# Tuning a nanobody against a halobacterial response regulator

The target is a Halobacteria response regulator containing CheY-like receiver, AAA-type ATPase and DNA-binding domains, and the sequence used here may represent just one domain: MATSSIDEPRVLIVDDEEPIADLYQHHLSDSYDVRKGYGGEEALEKVDETVDVVLLDRRMPDLSGDEVLTRIRAKDFDCRVVMVTAVNPEADIVEMPFDDYLNKPVEKDTLLDAVAHQLTVRSTARRFRN

The starting design is a 122-residue nanobody: QVQLVESGGGVVQAGGSLRLSCAASGSPISLYNVAWYRQAPGNVRRLVAAIFRSGGVTNYEDSVRGRFTISRDNAENTVSLQMNSLKPEDTAIYYCNVKLYAGRGGEAEESWGQGTQVTVSS

Predicted starting complex, target first:
Amino acid sequence: MATSSIDEPRVLIVDDEEPIADLYQHHLSDSYDVRKGYGGEEALEKVDETVDVVLLDRRMPDLSGDEVLTRIRAKDFDCRVVMVTAVNPEADIVEMPFDDYLNKPVEKDTLLDAVAHQLTVRSTARRFRN
Amino acid sequence: QVQLVESGGGVVQAGGSLRLSCAASGSPISLYNVAWYRQAPGNVRRLVAAIFRSGGVTNYEDSVRGRFTISRDNAENTVSLQMNSLKPEDTAIYYCNVKLYAGRGGEAEESWGQGTQVTVSS
Repeated sequence: MATSSIDEPRVLIVDDEEPIADLYQHHLSDSYDVRKGYGGEEALEKVDETVDVVLLDRRMPDLSGDEVLTRIRAKDFDCRVVMVTAVNPEADIVEMPFDDYLNKPVEKDTLLDAVAHQLTVRSTARRFRN
Repeated sequence: QVQLVESGGGVVQAGGSLRLSCAASGSPISLYNVAWYRQAPGNVRRLVAAIFRSGGVTNYEDSVRGRFTISRDNAENTVSLQMNSLKPEDTAIYYCNVKLYAGRGGEAEESWGQGTQVTVSS
């Protein structure tokens, strides 16, 4: 039903629990162009300069979300990264370069609000690119 | 664009309490992850506590866990740090901070308040 010919913002959902990733896709697909990765390596294959927001689980068996975040930030991408996880943050995570942190379970409206906010912030940040 | 002003510091006896406030203007504080840092004389600035934009997720440095509580008050456009069971080691200038990451290379633009002094006498 969504018209993909419009320049919709693109959201990458990364969660090794496929039903959770599928649920978030259902929540977001009316508003956004959604990609899914079911693990950290798949996330790194699918993230590129066209992705505007990444929703990133921390605890994944192949490559943790923390490692994925580090690798995304080492690249020349300007995507926003929202951690979405059941894990409470530990003392040293605050210095990691994520843009927001949501505890599961996440309601649809909370997820939509978090994505919309990051797109507003991203537009401001883009003004400072070459 | 967001400006931050801290208040609530002062001199207090060990074992006492203070409540710090970080007031935002120019933008709703509810839109940001907010952190409190402190800097003791002769030391580097260190994280004390953070509250993420979601409001329900908080983080504390080990030495303050169980004694300090960070909270958000959207109606007042503030973030507060309730500091209980204060110790002389908590003496420092306390700063409120928000960061905005530009994505590229982990770069951040930051806003800091001017700081508020907390002095805990034994």

All structures and binding outcomes here come from computational prediction, not measurement. Numbering is sequential along each chain and follows no antibody scheme.

The nanobody's CDR2 lies across a largely hydrophobic patch, with Phe52 against target Pro89, Val94, Phe98 and Tyr101, and framework Leu47 also touching Val94. Binder Arg53 forms a salt bridge with target Asp113, and CDR1 reaches target Asp99 and His117. In CDR3, Leu100 rests on target Val121, while backbone groups hydrogen-bond to target Arg73 and Arg80.

## 1. Glu109→Tyr

Binder Glu109, in CDR3, has no steady contact with the target. Tyrosine is predicted to leave binding about the same. The ring finds no lasting partner either, and the starting design stays in place.

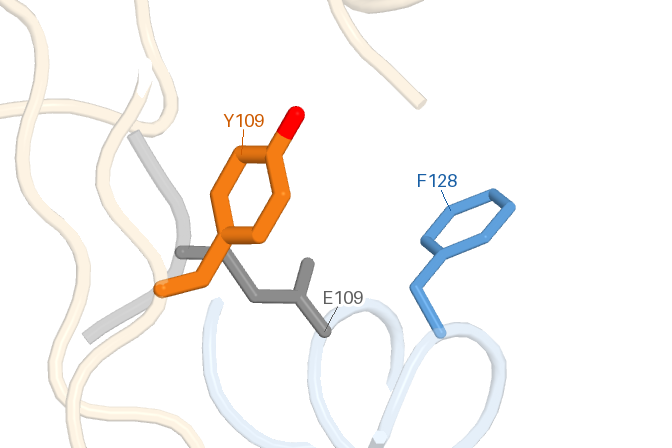
Glu109→Tyr near target Phe128, with the old side chain gray, the new one orange and target residues blue. Dashes in these pictures mark polar contacts in a single prediction; only those that persist from model to model count as bonds in the text.

## 2. Gly105→Glu

Gly105 in CDR3 makes a backbone-to-backbone hydrogen bond with target Arg73. Expected affinity hardly moves with glutamate. The bond survives and the side chain adds no contact, so the substitution is not kept.

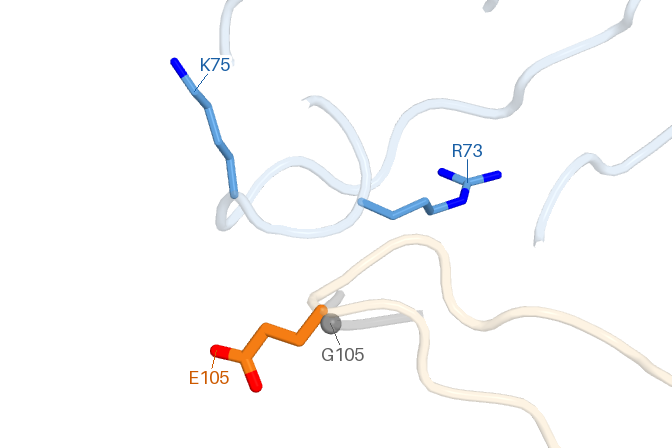
Gly105→Glu beside target Arg73 and Lys75.

## 3. Ala108→Ser

Ala108 is another CDR3 residue without a steady target partner. Serine makes no appreciable difference to predicted binding. Its hydroxyl does not engage the target, and alanine stays.

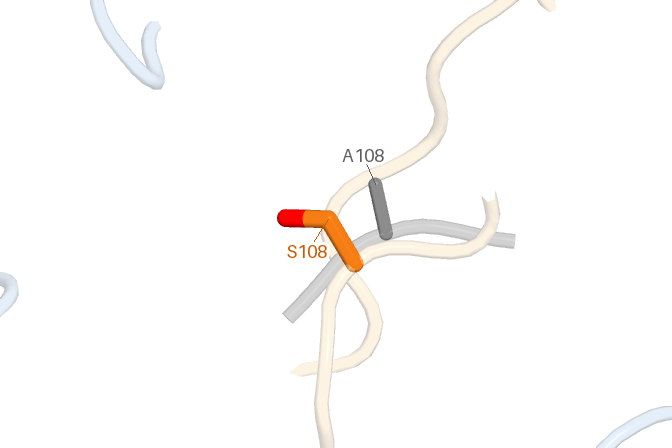
Ala108→Ser, with no target residue near enough to be drawn.

## 4. Val57→Gly/Ala102→Arg

Val57 in CDR2 lies against target Pro89, Tyr101 and Asn103, while Ala102 in CDR3 grazes target Asp78, Arg80 and Ala125. The pair is predicted to bind about as well as the start and is not carried forward. Gly57 gives up the valine's contacts, and Arg102 only brushes the surface. Both effects may be small, or they may cancel.

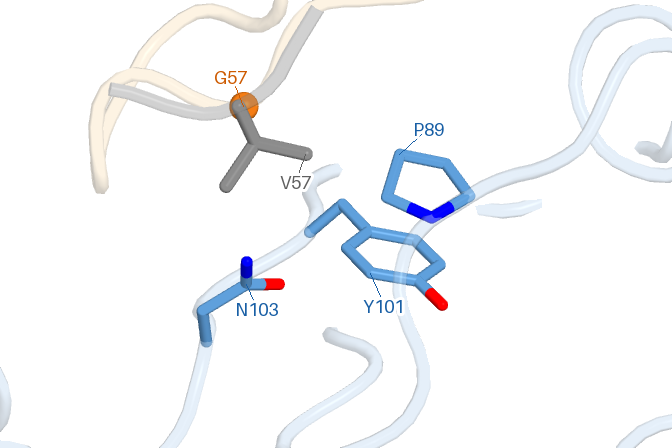
Val57→Gly with target Pro89, Tyr101 and Asn103.

## 5. Asn33→Tyr

In CDR1, Asn33 hydrogen-bonds to the backbone of target Asp99. Tyrosine is predicted to impair binding severely. The complex cannot be modelled reliably, so there are no new contacts to read. Plausibly, a large ring cannot fit where the short amide reaches the target's main chain.

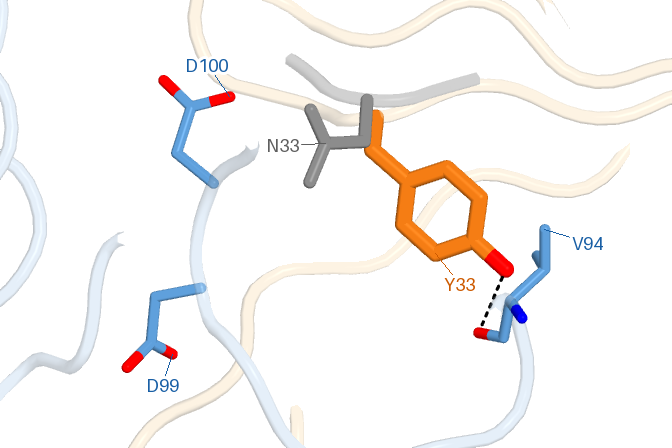
Asn33→Tyr near target Val94, Asp99 and Asp100.

## 6. Val57→Trp/Gly105→Ile

Binder Val57 touches target Pro89, Tyr101 and Asn103, and binder Gly105 bonds to target Arg73. Replacing both is expected to reduce affinity. Trp57 retains only Pro89, while Ile105 trades the backbone bond for contact with target Pro97. The indole may be too large, or the branched isoleucine may distort the loop, but this design cannot separate the two.

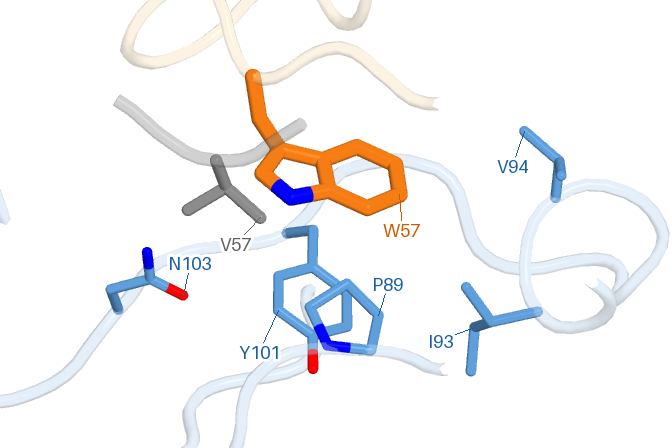
Val57→Trp among target Pro89, Val94, Tyr101 and Asn103.

## 7. Asn59→Met

Asn59 in CDR2 hydrogen-bonds to the backbone of target Pro89 and Glu90 and touches Val94. Methionine is predicted to improve binding, making this the best design so far. It lies along target Pro89, Glu90, Ala91 and Val94, and binder Leu47 now meets Ala91 too. Burying a flexible, nonpolar chain here seems to be worth more than the lost hydrogen bonds. Met59 is carried forward.

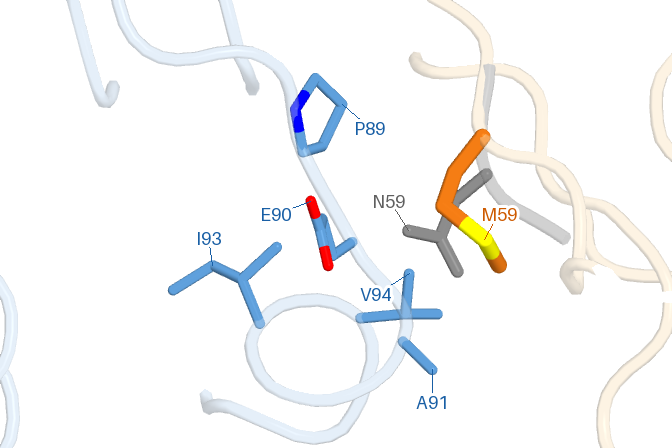
Asn59→Met against target Pro89, Glu90, Ala91 and Val94.

## 8. Ser54→Trp

In the Met59 design, binder Ser54 bonds to target Asp100 through both its backbone and its hydroxyl. With tryptophan, binding is predicted to diminish. The backbone bond remains, and the ring reaches target Leu102, Asp113, Ala114 and His117. That extra surface apparently fails to repay the lost hydroxyl bond or the cost of accommodating such bulk.

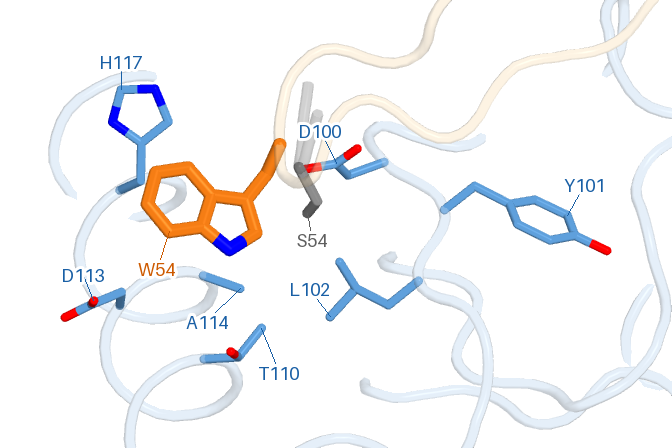
Ser54→Trp with target Asp100, Leu102, Asp113, Ala114 and His117.

## 9. Gly55→Asn/Ala102→Leu

Gly55 in CDR2 has no steady partner, and binder Ala102 only skims target Arg80. Together the substitutions are predicted to boost binding, and both join Met59 in the best design so far. Asn55 touches target Thr110. Binder Leu102 settles on Ala125, Phe128 and Arg129 of the target's last helix, with a backbone hydrogen bond to Arg129, and binder Arg104 and Glu109 also gain contacts on that helix. Leucine probably reaches nonpolar surface that alanine cannot, though this design alone does not apportion the credit.

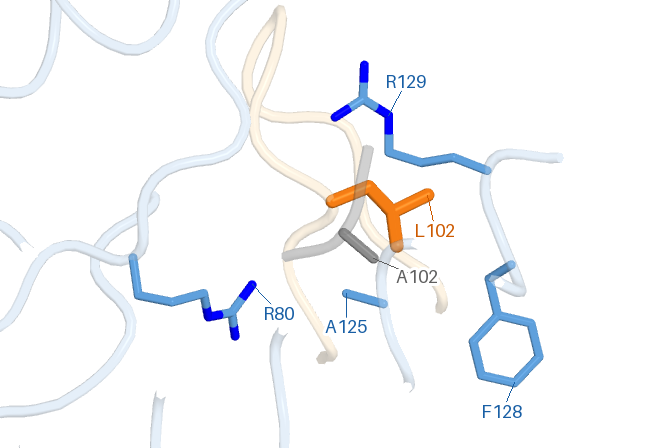
Ala102→Leu with target Arg80, Ala125, Phe128 and Arg129.

## 10. Gly106→Ala

Gly106 in CDR3 makes glancing contact with target Arg73 and Pro97. Alanine is expected to enhance affinity and is added to the best design so far. It merely grazes Pro97, so the contacts do not explain the gain. One possibility is that the methyl group restricts the loop to shapes near its bound one.

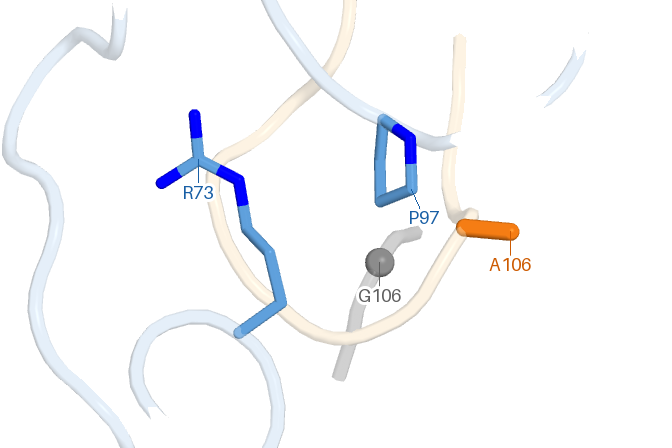
Gly106→Ala near target Arg73 and Pro97.

## 11. Gly105→Tyr

Binder Gly105 still holds its backbone bond to target Arg73. Placing tyrosine here is predicted to impair binding. The bond persists and the ring adds contacts with target Ala74, Lys75 and Asp76, but binder Phe52 loses target Val94 and binder Leu100 loses target Ala125. Making room for the ring may unsettle packing elsewhere. Glutamate was tolerated in the starting design, so glycine is not strictly required.

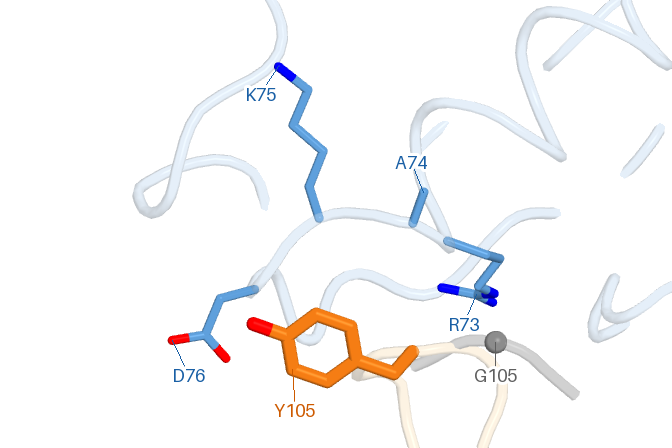
Gly105→Tyr beside target Arg73, Ala74, Lys75 and Asp76.

## 12. Leu102→Met

Binder Leu102 rests on target Ala125 and Phe128, its backbone bonded to Arg129. The switch to methionine is expected to reduce affinity. Both packing partners remain, but the backbone bond goes, as does the salt bridge from binder Arg53 to target Asp113. Leucine's branched shape may seat the loop better than a more flexible chain does.

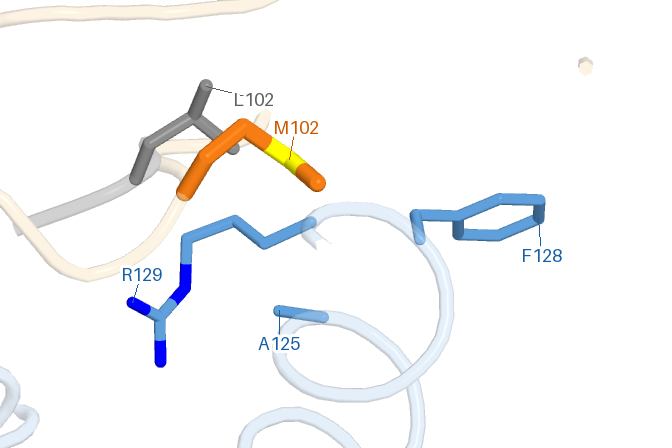
Leu102→Met against target Ala125, Phe128 and Arg129.

## 13. Val57→Gly/Leu100→Asp

Binder Val57 now touches target Pro89, Tyr101, Leu102 and Asn103, while binder Leu100 covers target Val121, Thr124, Ala125 and Phe128. This design is predicted to diminish binding sharply. Gly57 makes no steady contact, Asp100 only brushes target Arg80, and binder Leu102 loses its packing on the helix. Gly57 appeared in the neutral design 4, so the likelier cause is a charge on a hydrophobic helix face, although neither substitution is tested alone.

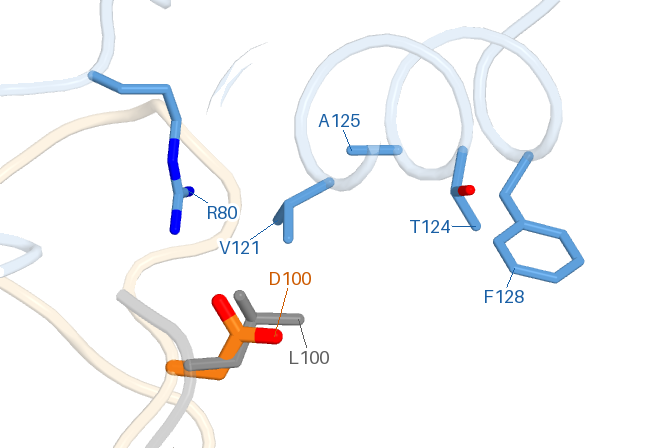
Leu100→Asp with target Arg80, Val121, Thr124, Ala125 and Phe128.

## 14. Gly103→Gln

Gly103 in CDR3 lightly touches target Arg73, Lys75, Phe77 and Arg129. Glutamine is expected to reduce affinity greatly. It keeps only a faint contact with Arg129, and binder Leu31, Phe52 and Leu100 each lose an interaction. The loop may need glycine's backbone freedom or its small size to sit properly here.

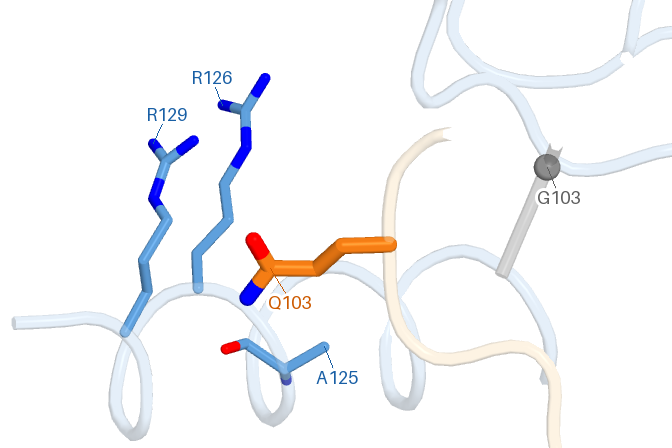
Gln103 from Gly103→Gln near target Ala125, Arg126 and Arg129, with the old binder laid onto the new pose.

## 15. Ala50→Ser/Asn55→Val

In CDR2, Ala50 grazes target Val94 and Asn55 now leans on target Leu102. The pair is predicted to impair binding. Ser50 meets Val94 and Val55 keeps the Leu102 contact, so the local packing offers little explanation. Farther away, binder Leu31 lets go of target His117 and binder Leu100 of target Thr124, suggesting a shift that either substitution could cause.

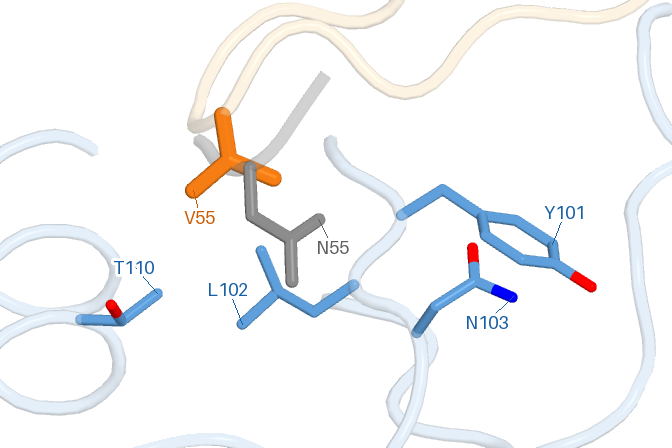
Asn55→Val near target Tyr101, Leu102, Asn103 and Thr110.

## 16. Asn55→Gly

Binder Asn55, resting on target Leu102, returns to its original glycine. The reversion is predicted to diminish binding. Gly55 scarcely reaches that leucine, and the same contacts with target His117 and Thr124 disappear. Asn55 thus appears to contribute in its own right, perhaps by steadying how the nanobody sits.

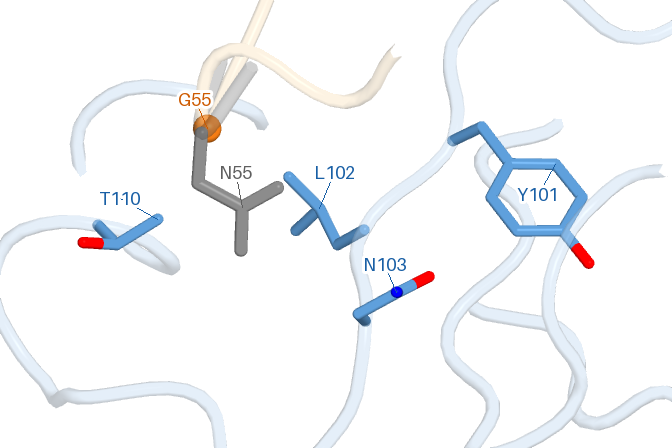
Asn55→Gly near target Tyr101, Leu102, Asn103 and Thr110.

## The final design and what the target wants

The best overall is design 10, carrying Gly55→Asn/Asn59→Met/Ala102→Leu/Gly106→Ala: QVQLVESGGGVVQAGGSLRLSCAASGSPISLYNVAWYRQAPGNVRRLVAAIFRSNGVTMYEDSVRGRFTISRDNAENTVSLQMNSLKPEDTAIYYCNVKLYLGRGAEAEESWGQGTQVTVSS

These substitutions are predicted to improve binding greatly over the start, and the interface is modelled with confidence.

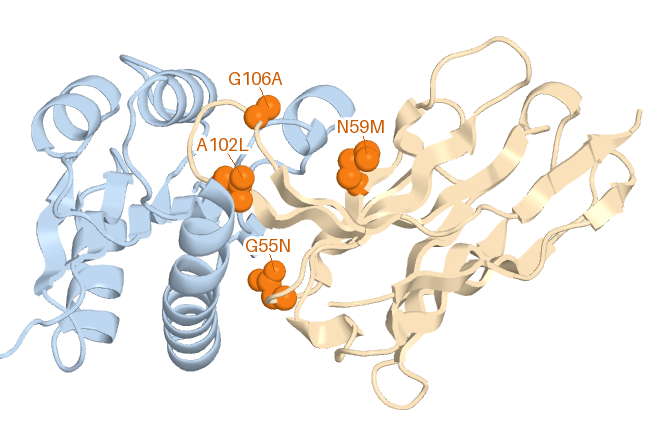
The final complex, with the target pale blue, the binder pale orange and side chains that differ from the start as orange spheres.

The predictions favor nonpolar side chains on two target surfaces. Binder Leu47, Phe52, Val57 and Met59 cover the patch around target Pro89 and Val94, while binder Leu100 and Leu102 cover the helix from target Val121 to Arg129, with leucine preferred to methionine at 102. Around these, the modelled binder does best with compact polar residues, Asn33, Ser54 and Asn55, and it retains the salt bridge from Arg53 to target Asp113. In CDR3, the favored pattern is glycine at 103, alanine at 106 and a residue at 105 that preserves the backbone bond to target Arg73.

The predictions argue against large aromatics at binder positions 33, 54 and 105, glutamine at 103, and probably a charge at 100. Extra contacts from a bulky side chain are not enough to improve predicted binding, particularly when they displace existing ones.